The target is the lasso peptide biosynthesis B2 protein from the bacterium *Cohnella*, or possibly one domain of it; B2 proteins are proteases that cut the leader from the precursor of a lasso peptide. The binder is a 70-residue miniprotein. The structures and binding effects described here are all computed; none was measured.

Target sequence: MTARGWIAFWRRPREKRKLMLEALVFLAWARVMKLLPFSRLKLTFGQPMAETARVHDLAQERLIRGISEAVRVMSRHTLWESQCLVQALAARRMLERRHLDSTLYLGTAKDKMGNLIAHAWLRSGTIYLTGGQERLLFTTVACFGSEREAVGK

Starting binder sequence: MKRRVRISLKPFSPPNVAMRTLFIQAFFHLRGLAVTFDGPDAAEVVLTEEQYQALVDDFPFFKELLEERR

The site on the target combines helices, strands and a loop. Its helices supply Lys34, Phe38, Leu41, Lys42, Phe45, Cys84 and Leu85; its strands supply residues 106–108, 110–111, 115–120, 140–142 and 144; Pro48 and Met49 lie in a loop. Much of this surface is nonpolar, with lysines among the greasy side chains.

In the starting model, the binder's loop residues Pro11 and Ser13 formed backbone hydrogen bonds with target Leu116, while Phe12 covered Leu116 and Ile117. Binder helix 1 supplied Leu22, Phe23 and Leu30, among others, to the nonpolar surface. From helix 3, Phe61 met Thr108 and Leu116, and Glu64 formed a salt bridge with Lys110. Each trial altered the running best, and replacements were carried forward only when the result improved.

The first trial combined F12W + L30I + L65E. In the binder's loop, Phe12 lay on target Leu116 and Ile117; Leu30, in helix 1, touched Pro48, Met49, Ala142 and Phe144; Leu65, in helix 3, made only slight contact with Leu116. The trio scored below the starting design, which stayed the running best. Trp12 reached Ala118 as well, Ile30 kept all its neighbors and Glu65 lay against Leu116, but binder Asn16 lost its contacts with Ile117 and Ala118. That loss may have mattered, though the contacts do not settle the cause.

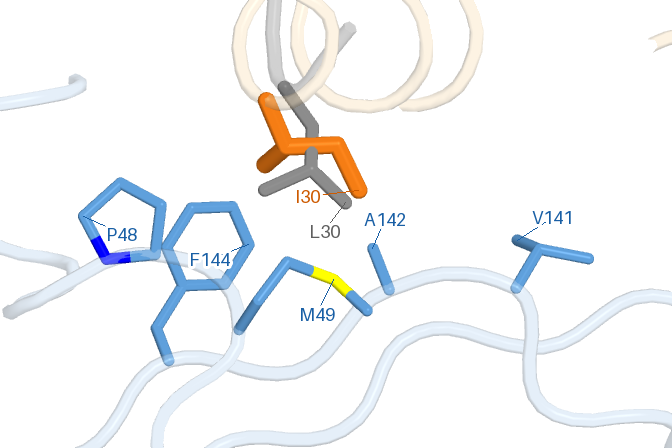
L30I, with the old side chain in gray, the new one in orange and target residues Pro48, Met49, Val141, Ala142 and Phe144 in blue. Each close-up shows one of several predicted models, with close polar atoms joined by dashes; the discussion ignores those that don't recur across predictions.

The second trial was P11T + N16D + R31I. Pro11 made a backbone hydrogen bond to target Leu116 and touched its side chain; the side chain of Asn16 bonded to the backbone of Ala118 and met Ile117; Arg31, in helix 1, bonded through its side chain to the backbone of Val141. The calculation strongly disfavored the set, and nothing was carried forward. The model gave no reliable placement, so new contacts cannot be described. Isoleucine cannot form the side-chain hydrogen bond that arginine made, a possible contributor.

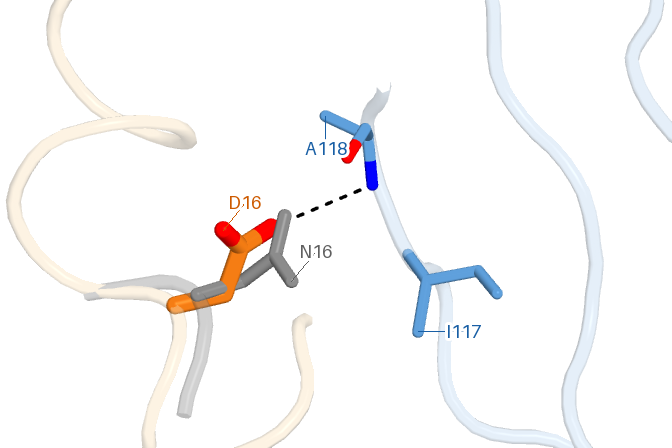
N16D beside target residues Ile117 and Ala118.

Next came P11M + F23N + F59Y. Pro11 had its backbone bond to Leu116, Phe23 in helix 1 covered target Gly107, Thr108, Ala118 and Val141, and Phe59, in a loop, touched Val141. This trial underperformed the running best in silico, and the starting residues stayed. Met11 preserved the Leu116 contacts. Asn23 gained a side-chain hydrogen bond to the backbone of Gly107 but kept only Ala118 and Val141 as packing partners, and Tyr59 moved off Val141 to a marginal contact with Thr140. The polar amide probably suited the nonpolar part of this pocket less well than the phenyl ring.

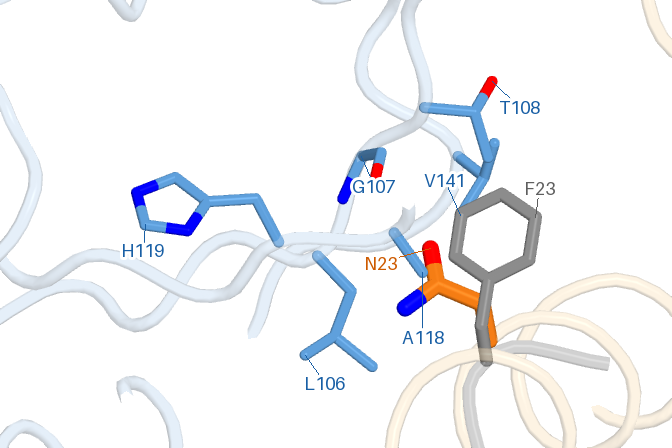
F23N among target residues Leu106, Gly107, Thr108, Ala118, His119 and Val141.

The fourth trial tested Q25A + H29V + F61R. Gln25 and His29, both in helix 1, rested on target Phe38, with His29 also touching Lys42; Phe61 lay against Thr108 and Leu116. The result came out far behind in the prediction, leaving the running best unchanged. No dependable pose emerged. Arg61 would bring positive charge near target Lys110, a plausible source of repulsion, but the three effects were not separated.

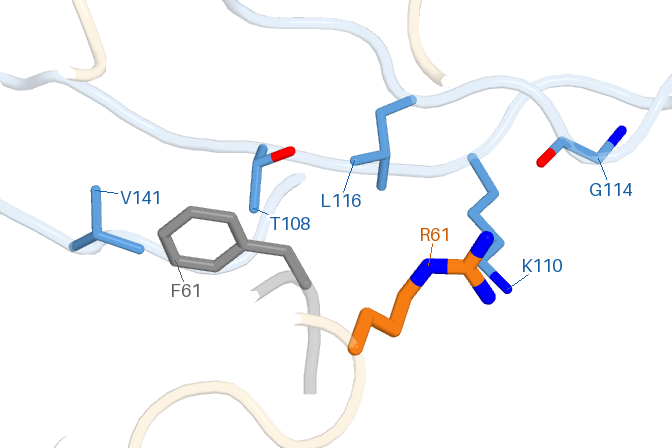
F61R laid onto the earlier design's pose, near target residues Thr108, Lys110, Gly114, Leu116 and Val141.

N16S + F23R + L65E followed. Asn16 bonded to the Ala118 backbone, Phe23 filled the area around Gly107, Thr108, Ala118 and Val141, and Leu65 made its slight contact with Leu116. The set scored far below the running best and was dropped. Its binding pose was too uncertain to interpret. A charged arginine is a likely mismatch for the mostly nonpolar surroundings of position 23, although its partners may have contributed.

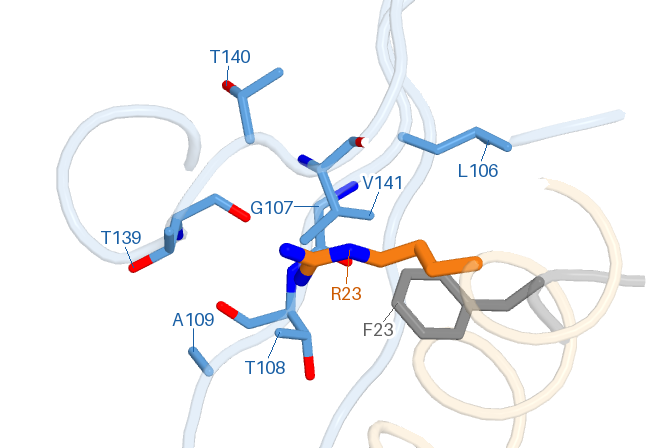
F23R laid onto the earlier design's pose, among target residues Leu106, Gly107, Thr108, Ala109, Thr139, Thr140 and Val141.

In the sixth trial, F23W + Q25R + A26S changed three helix 1 residues: Phe23 in its pocket, and Gln25 and Ala26, both resting on target Phe38. Again the calculation disfavored the combination by a wide margin, and the running best stood. With no trustworthy placement, the new contacts remain unknown. Tryptophan's larger ring system may have been too bulky at position 23, but the trial cannot isolate it.

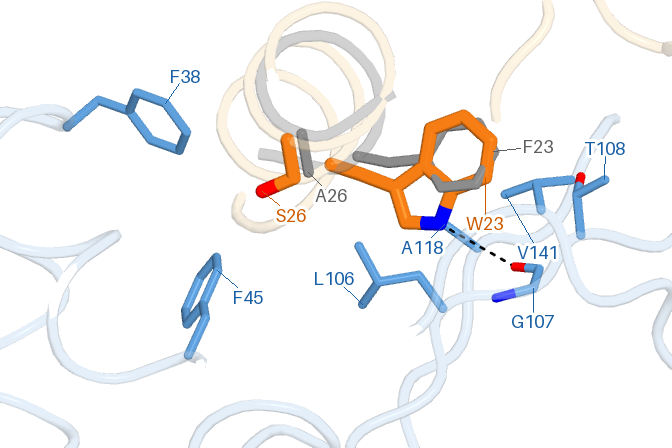
F23W and A26S near target residues Phe38, Phe45, Leu106, Gly107, Thr108, Ala118 and Val141.

The seventh trial made one replacement, F23L, at the same site facing Gly107, Thr108, Ala118 and Val141. It outperformed the running best in silico, so Leu23 was carried forward. Leu23 touched the same four target residues, even as Asn16 lost Ile117. The smaller, still nonpolar side chain perhaps fitted the pocket more easily.

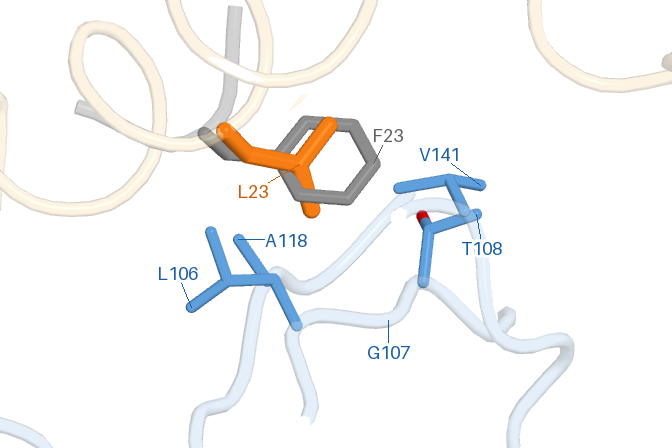
F23L with target residues Leu106, Gly107, Thr108, Ala118 and Val141.

F12Q + L22F + Q25P came next. In the running best, Phe12 covered target Leu116, Ile117 and Ala118; Leu22, in helix 1, touched Phe38, Phe45 and Leu85; Gln25 rested on Phe38. The trio came out behind in the prediction, and none of it was kept. Gln12 touched only Asn115, Phe22 exchanged Phe38 and Phe45 for Leu106, and Pro25 stayed on Phe38. Both backbone hydrogen bonds to Leu116 disappeared. Polar glutamine was probably a poorer cover than phenylalanine for the nonpolar strand residues.

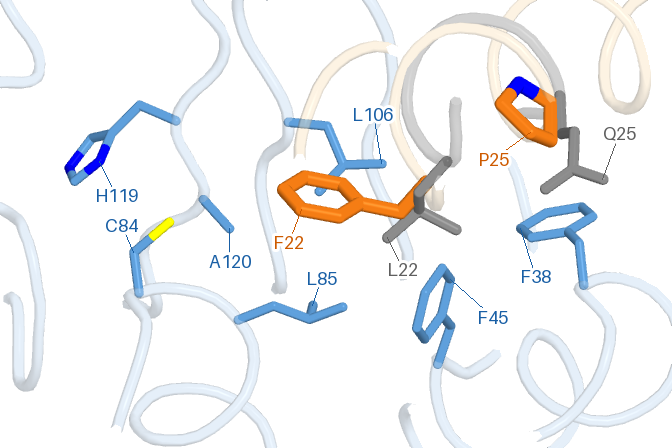
L22F and Q25P near target residues Phe38, Phe45, Cys84, Leu85, Leu106, His119 and Ala120.

The ninth trial was Q25E + H29E + A42R. Gln25 touched target Phe38, His29 touched Phe38 and hydrogen-bonded to target Lys42, and the binder's own Ala42, in a strand, had no steady contact with the target. The calculation placed this version level with the running best, which was retained. Glu25 and Glu29 both stayed on Phe38, and Glu29 formed a salt bridge with Lys42; Arg42 found no steady partner, while Phe59 lost Val141. Opposite charge explains the new salt bridge, but it brought no predicted net gain.

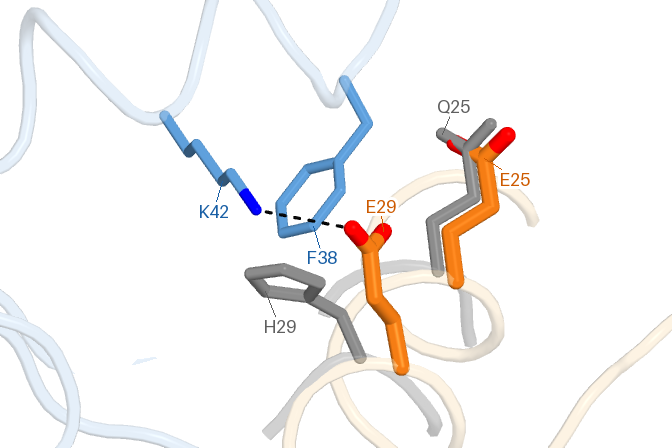
H29E and Q25E beside target residues Phe38 and Lys42.

L22R + A26S + E64D was tried next. Leu22 lay on Phe38, Phe45 and Leu85, Ala26 on Phe38 and Phe144, and Glu64, in helix 3, held its salt bridge with target Lys110. This version scored far below the running best, which remained in place. The modelled pose was unreliable. Arginine at position 22 would put a positive charge among greasy residues and near target lysines, a likely though unisolated problem.

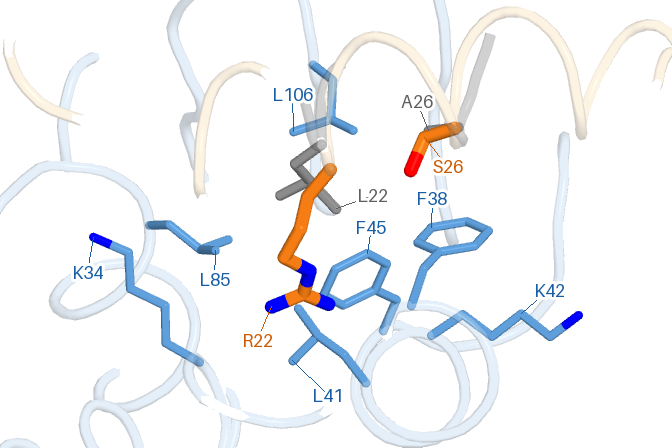
L22R and A26S laid onto the earlier design's pose, near target residues Lys34, Phe38, Leu41, Lys42, Phe45, Leu85 and Leu106.

The eleventh trial combined N16Q + L30A + F59Y. Asn16 by then had only a marginal contact with target Gln83; Leu30 covered Pro48, Met49, Ala142 and Phe144; Phe59 touched Val141. The set came out far ahead in the prediction, and all three replacements were carried forward. Gln16 met Ile117 and formed a side-chain hydrogen bond to the Ala118 backbone. Ala30 kept only Met49 and Phe144, Tyr59 kept Val141, and Leu22, Leu23 and Ala26 all gained Leu106. Glutamine's longer side chain may have helped it reach the strand, but the trial does not divide the credit.

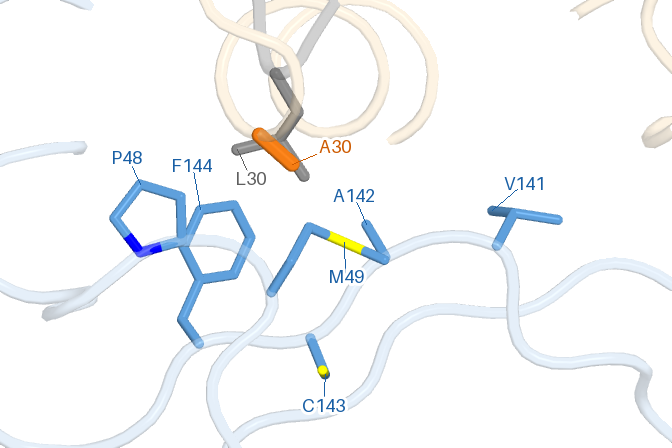
L30A near target residues Pro48, Met49, Val141, Ala142, Cys143 and Phe144.

P11M + S13T + F61L followed. Pro11 and Ser13 each formed a backbone hydrogen bond with Leu116, and Phe61 lay on Thr108, Leu116 and Val141. The calculation strongly disfavored the change, so the running best held. Met11 kept its backbone bond and covered Leu116, but Thr13 lost its own, touching Asn115 instead, and Leu61 lost Val141. The missing hydrogen bond is one plausible cost; the separate effects are unknown.

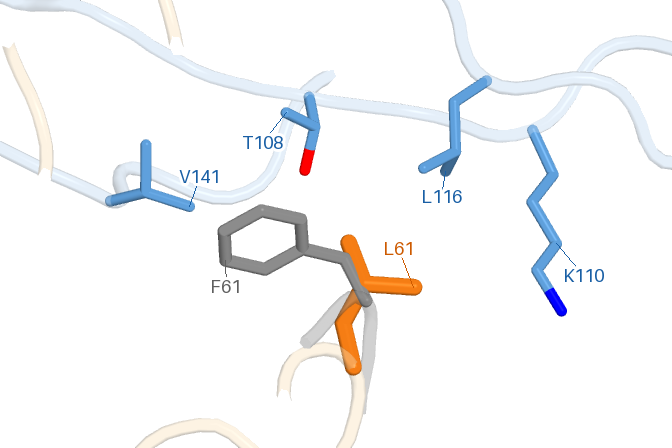
F61L near target residues Thr108, Lys110, Leu116 and Val141.

A30L + F61H + E64D was the thirteenth trial. Ala30 touched Met49 and Phe144, Phe61 covered Thr108, Leu116 and Val141, and Glu64 paired with Lys110. The combination underperformed in silico and was not adopted. Leu30 regained Pro48 and Ala142, and Asp64 kept the salt bridge. His61 lost Leu116 and Val141, touching Thr108, Lys110 and Thr139 and making a backbone hydrogen bond to Lys110. The backbone bonds from Pro11 and Ser13 to Leu116 were lost, which may outweigh the added contacts at position 30.

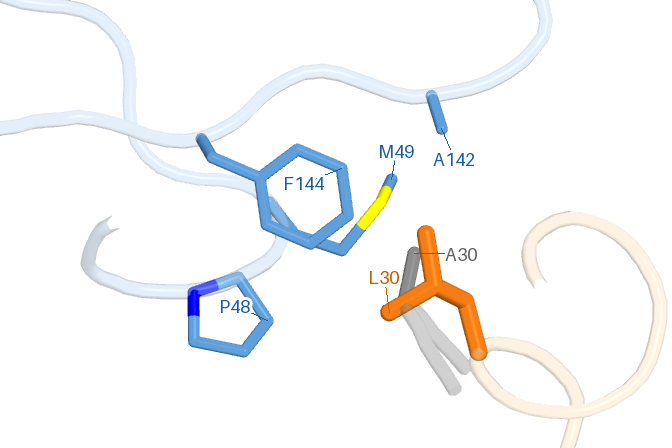
A30L near target residues Pro48, Met49, Ala142 and Phe144.

The fourteenth trial tested S13H alone, at the loop position whose backbone bonded to Leu116. It scored about level with the running best, so Ser13 stayed. His13 kept the backbone bond and added contact with Ile117. That extra contact evidently carried little predicted weight by itself.

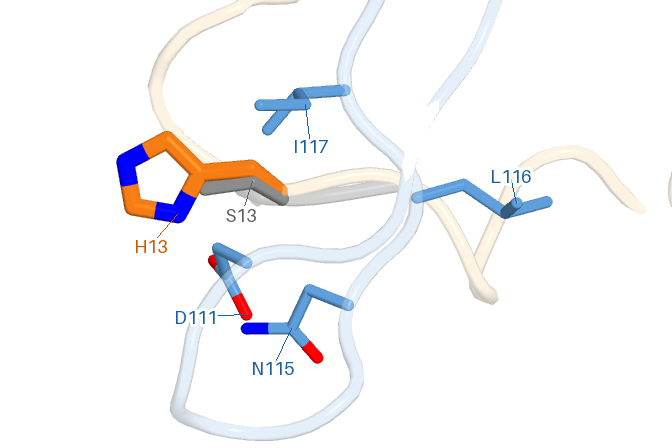
S13H near target residues Asp111, Asn115, Leu116 and Ile117.

S13H then returned with two partners, as S13H + L22I + H29Y. Ser13 had its backbone bond to Leu116; Leu22 touched Phe38, Phe45, Leu85 and Leu106; His29 touched Phe38, Lys42 and Phe144. The trio was favored by the calculation, and all three replacements joined the running best. His13 added a hydrogen bond to Asp111 and contact with Ile117, Ile22 shifted to Lys34, Leu41 and Leu85, and Tyr29 added Pro48. Since S13H alone had changed little, the gain probably depended on L22I, H29Y or the combination, with Tyr29's larger aromatic surface one possible source.

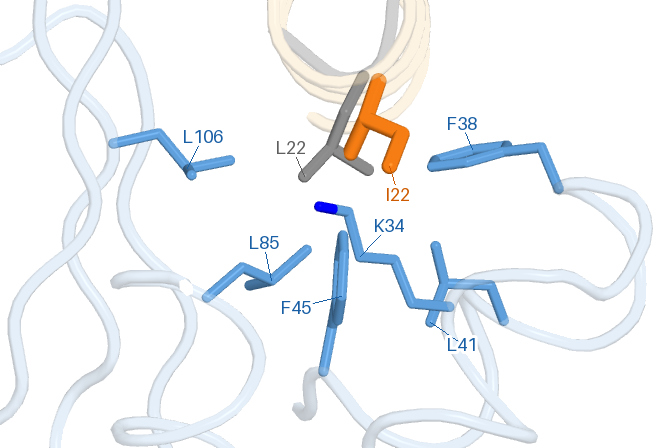
L22I near target residues Lys34, Phe38, Leu41, Phe45, Leu85 and Leu106.

The sixteenth trial was I22L + A30V + E64D. Ile22 touched Lys34, Leu41 and Leu85, Ala30 touched Met49 and Phe144, and Glu64 paired with Lys110. It came out behind in the prediction, and the running best kept its residues. Leu22 returned to Phe38, Phe45 and Leu85, Val30 gained Pro48 and Ala142, and Asp64 held the salt bridge, while His13 lost Ile117. The contacts do not clearly explain the decline; position 30 may simply tolerate added bulk poorly.

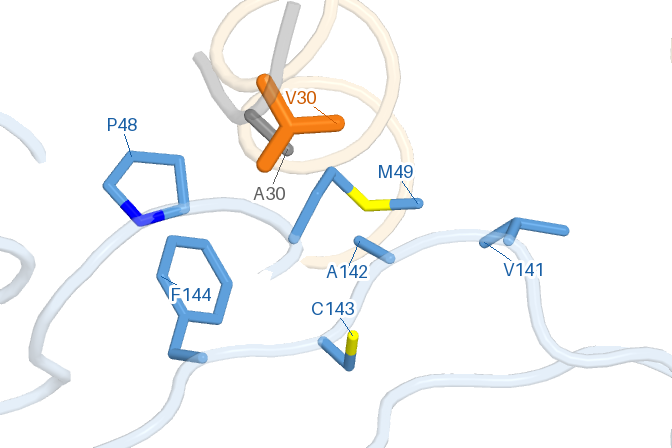
A30V near target residues Pro48, Met49, Val141, Ala142, Cys143 and Phe144.

The overall best was therefore the design from the fifteenth trial, which scored far above the start. It carried S13H, N16Q, L22I, F23L, H29Y, L30A and F59Y.

Final binder sequence: MKRRVRISLKPFHPPQVAMRTILIQAFFYARGLAVTFDGPDAAEVVLTEEQYQALVDDYPFFKELLEERR

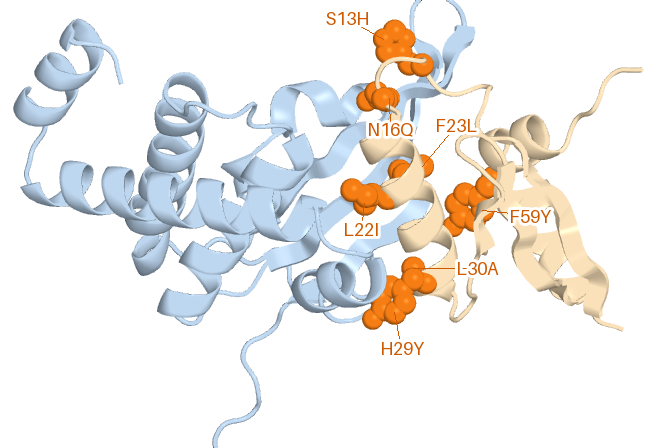
The whole final complex, with the target in pale blue, the binder in pale orange and the side chains that differ from the start as orange spheres.

For this target, the predictions favor a binder loop that keeps the backbone hydrogen bonds from positions 11 and 13 to Leu116, with a nonpolar aromatic such as phenylalanine at position 12. At position 16, glutamine appeared in a much improved combination, while aspartate and serine appeared in poor ones. Helix 1 carries much of the remaining interface. Position 23 has the clearest lesson: leucine was favored on its own, whereas asparagine, arginine and tryptophan appeared only in losing sets.

The other lessons are less certain because replacements came together. Position 22 appears to want an aliphatic side chain, with isoleucine in the best design; position 29 accepts an aromatic tyrosine beside Phe38 and Lys42; and position 30 seems to favor small alanine, even though larger side chains touch more of the target. Arg31 is worth keeping for its bond to the Val141 backbone. In helix 3, Phe61 and Glu64 serve the strand surface and Lys110, and no tested substitute for either appeared in an improved design.

What the predictions advise against is positive charge facing the greasy surface or the target's lysines, polar replacements at nonpolar contact positions, and added contacts bought at the expense of the Leu116 backbone bonds. Whether the final design binds at all remains unknown.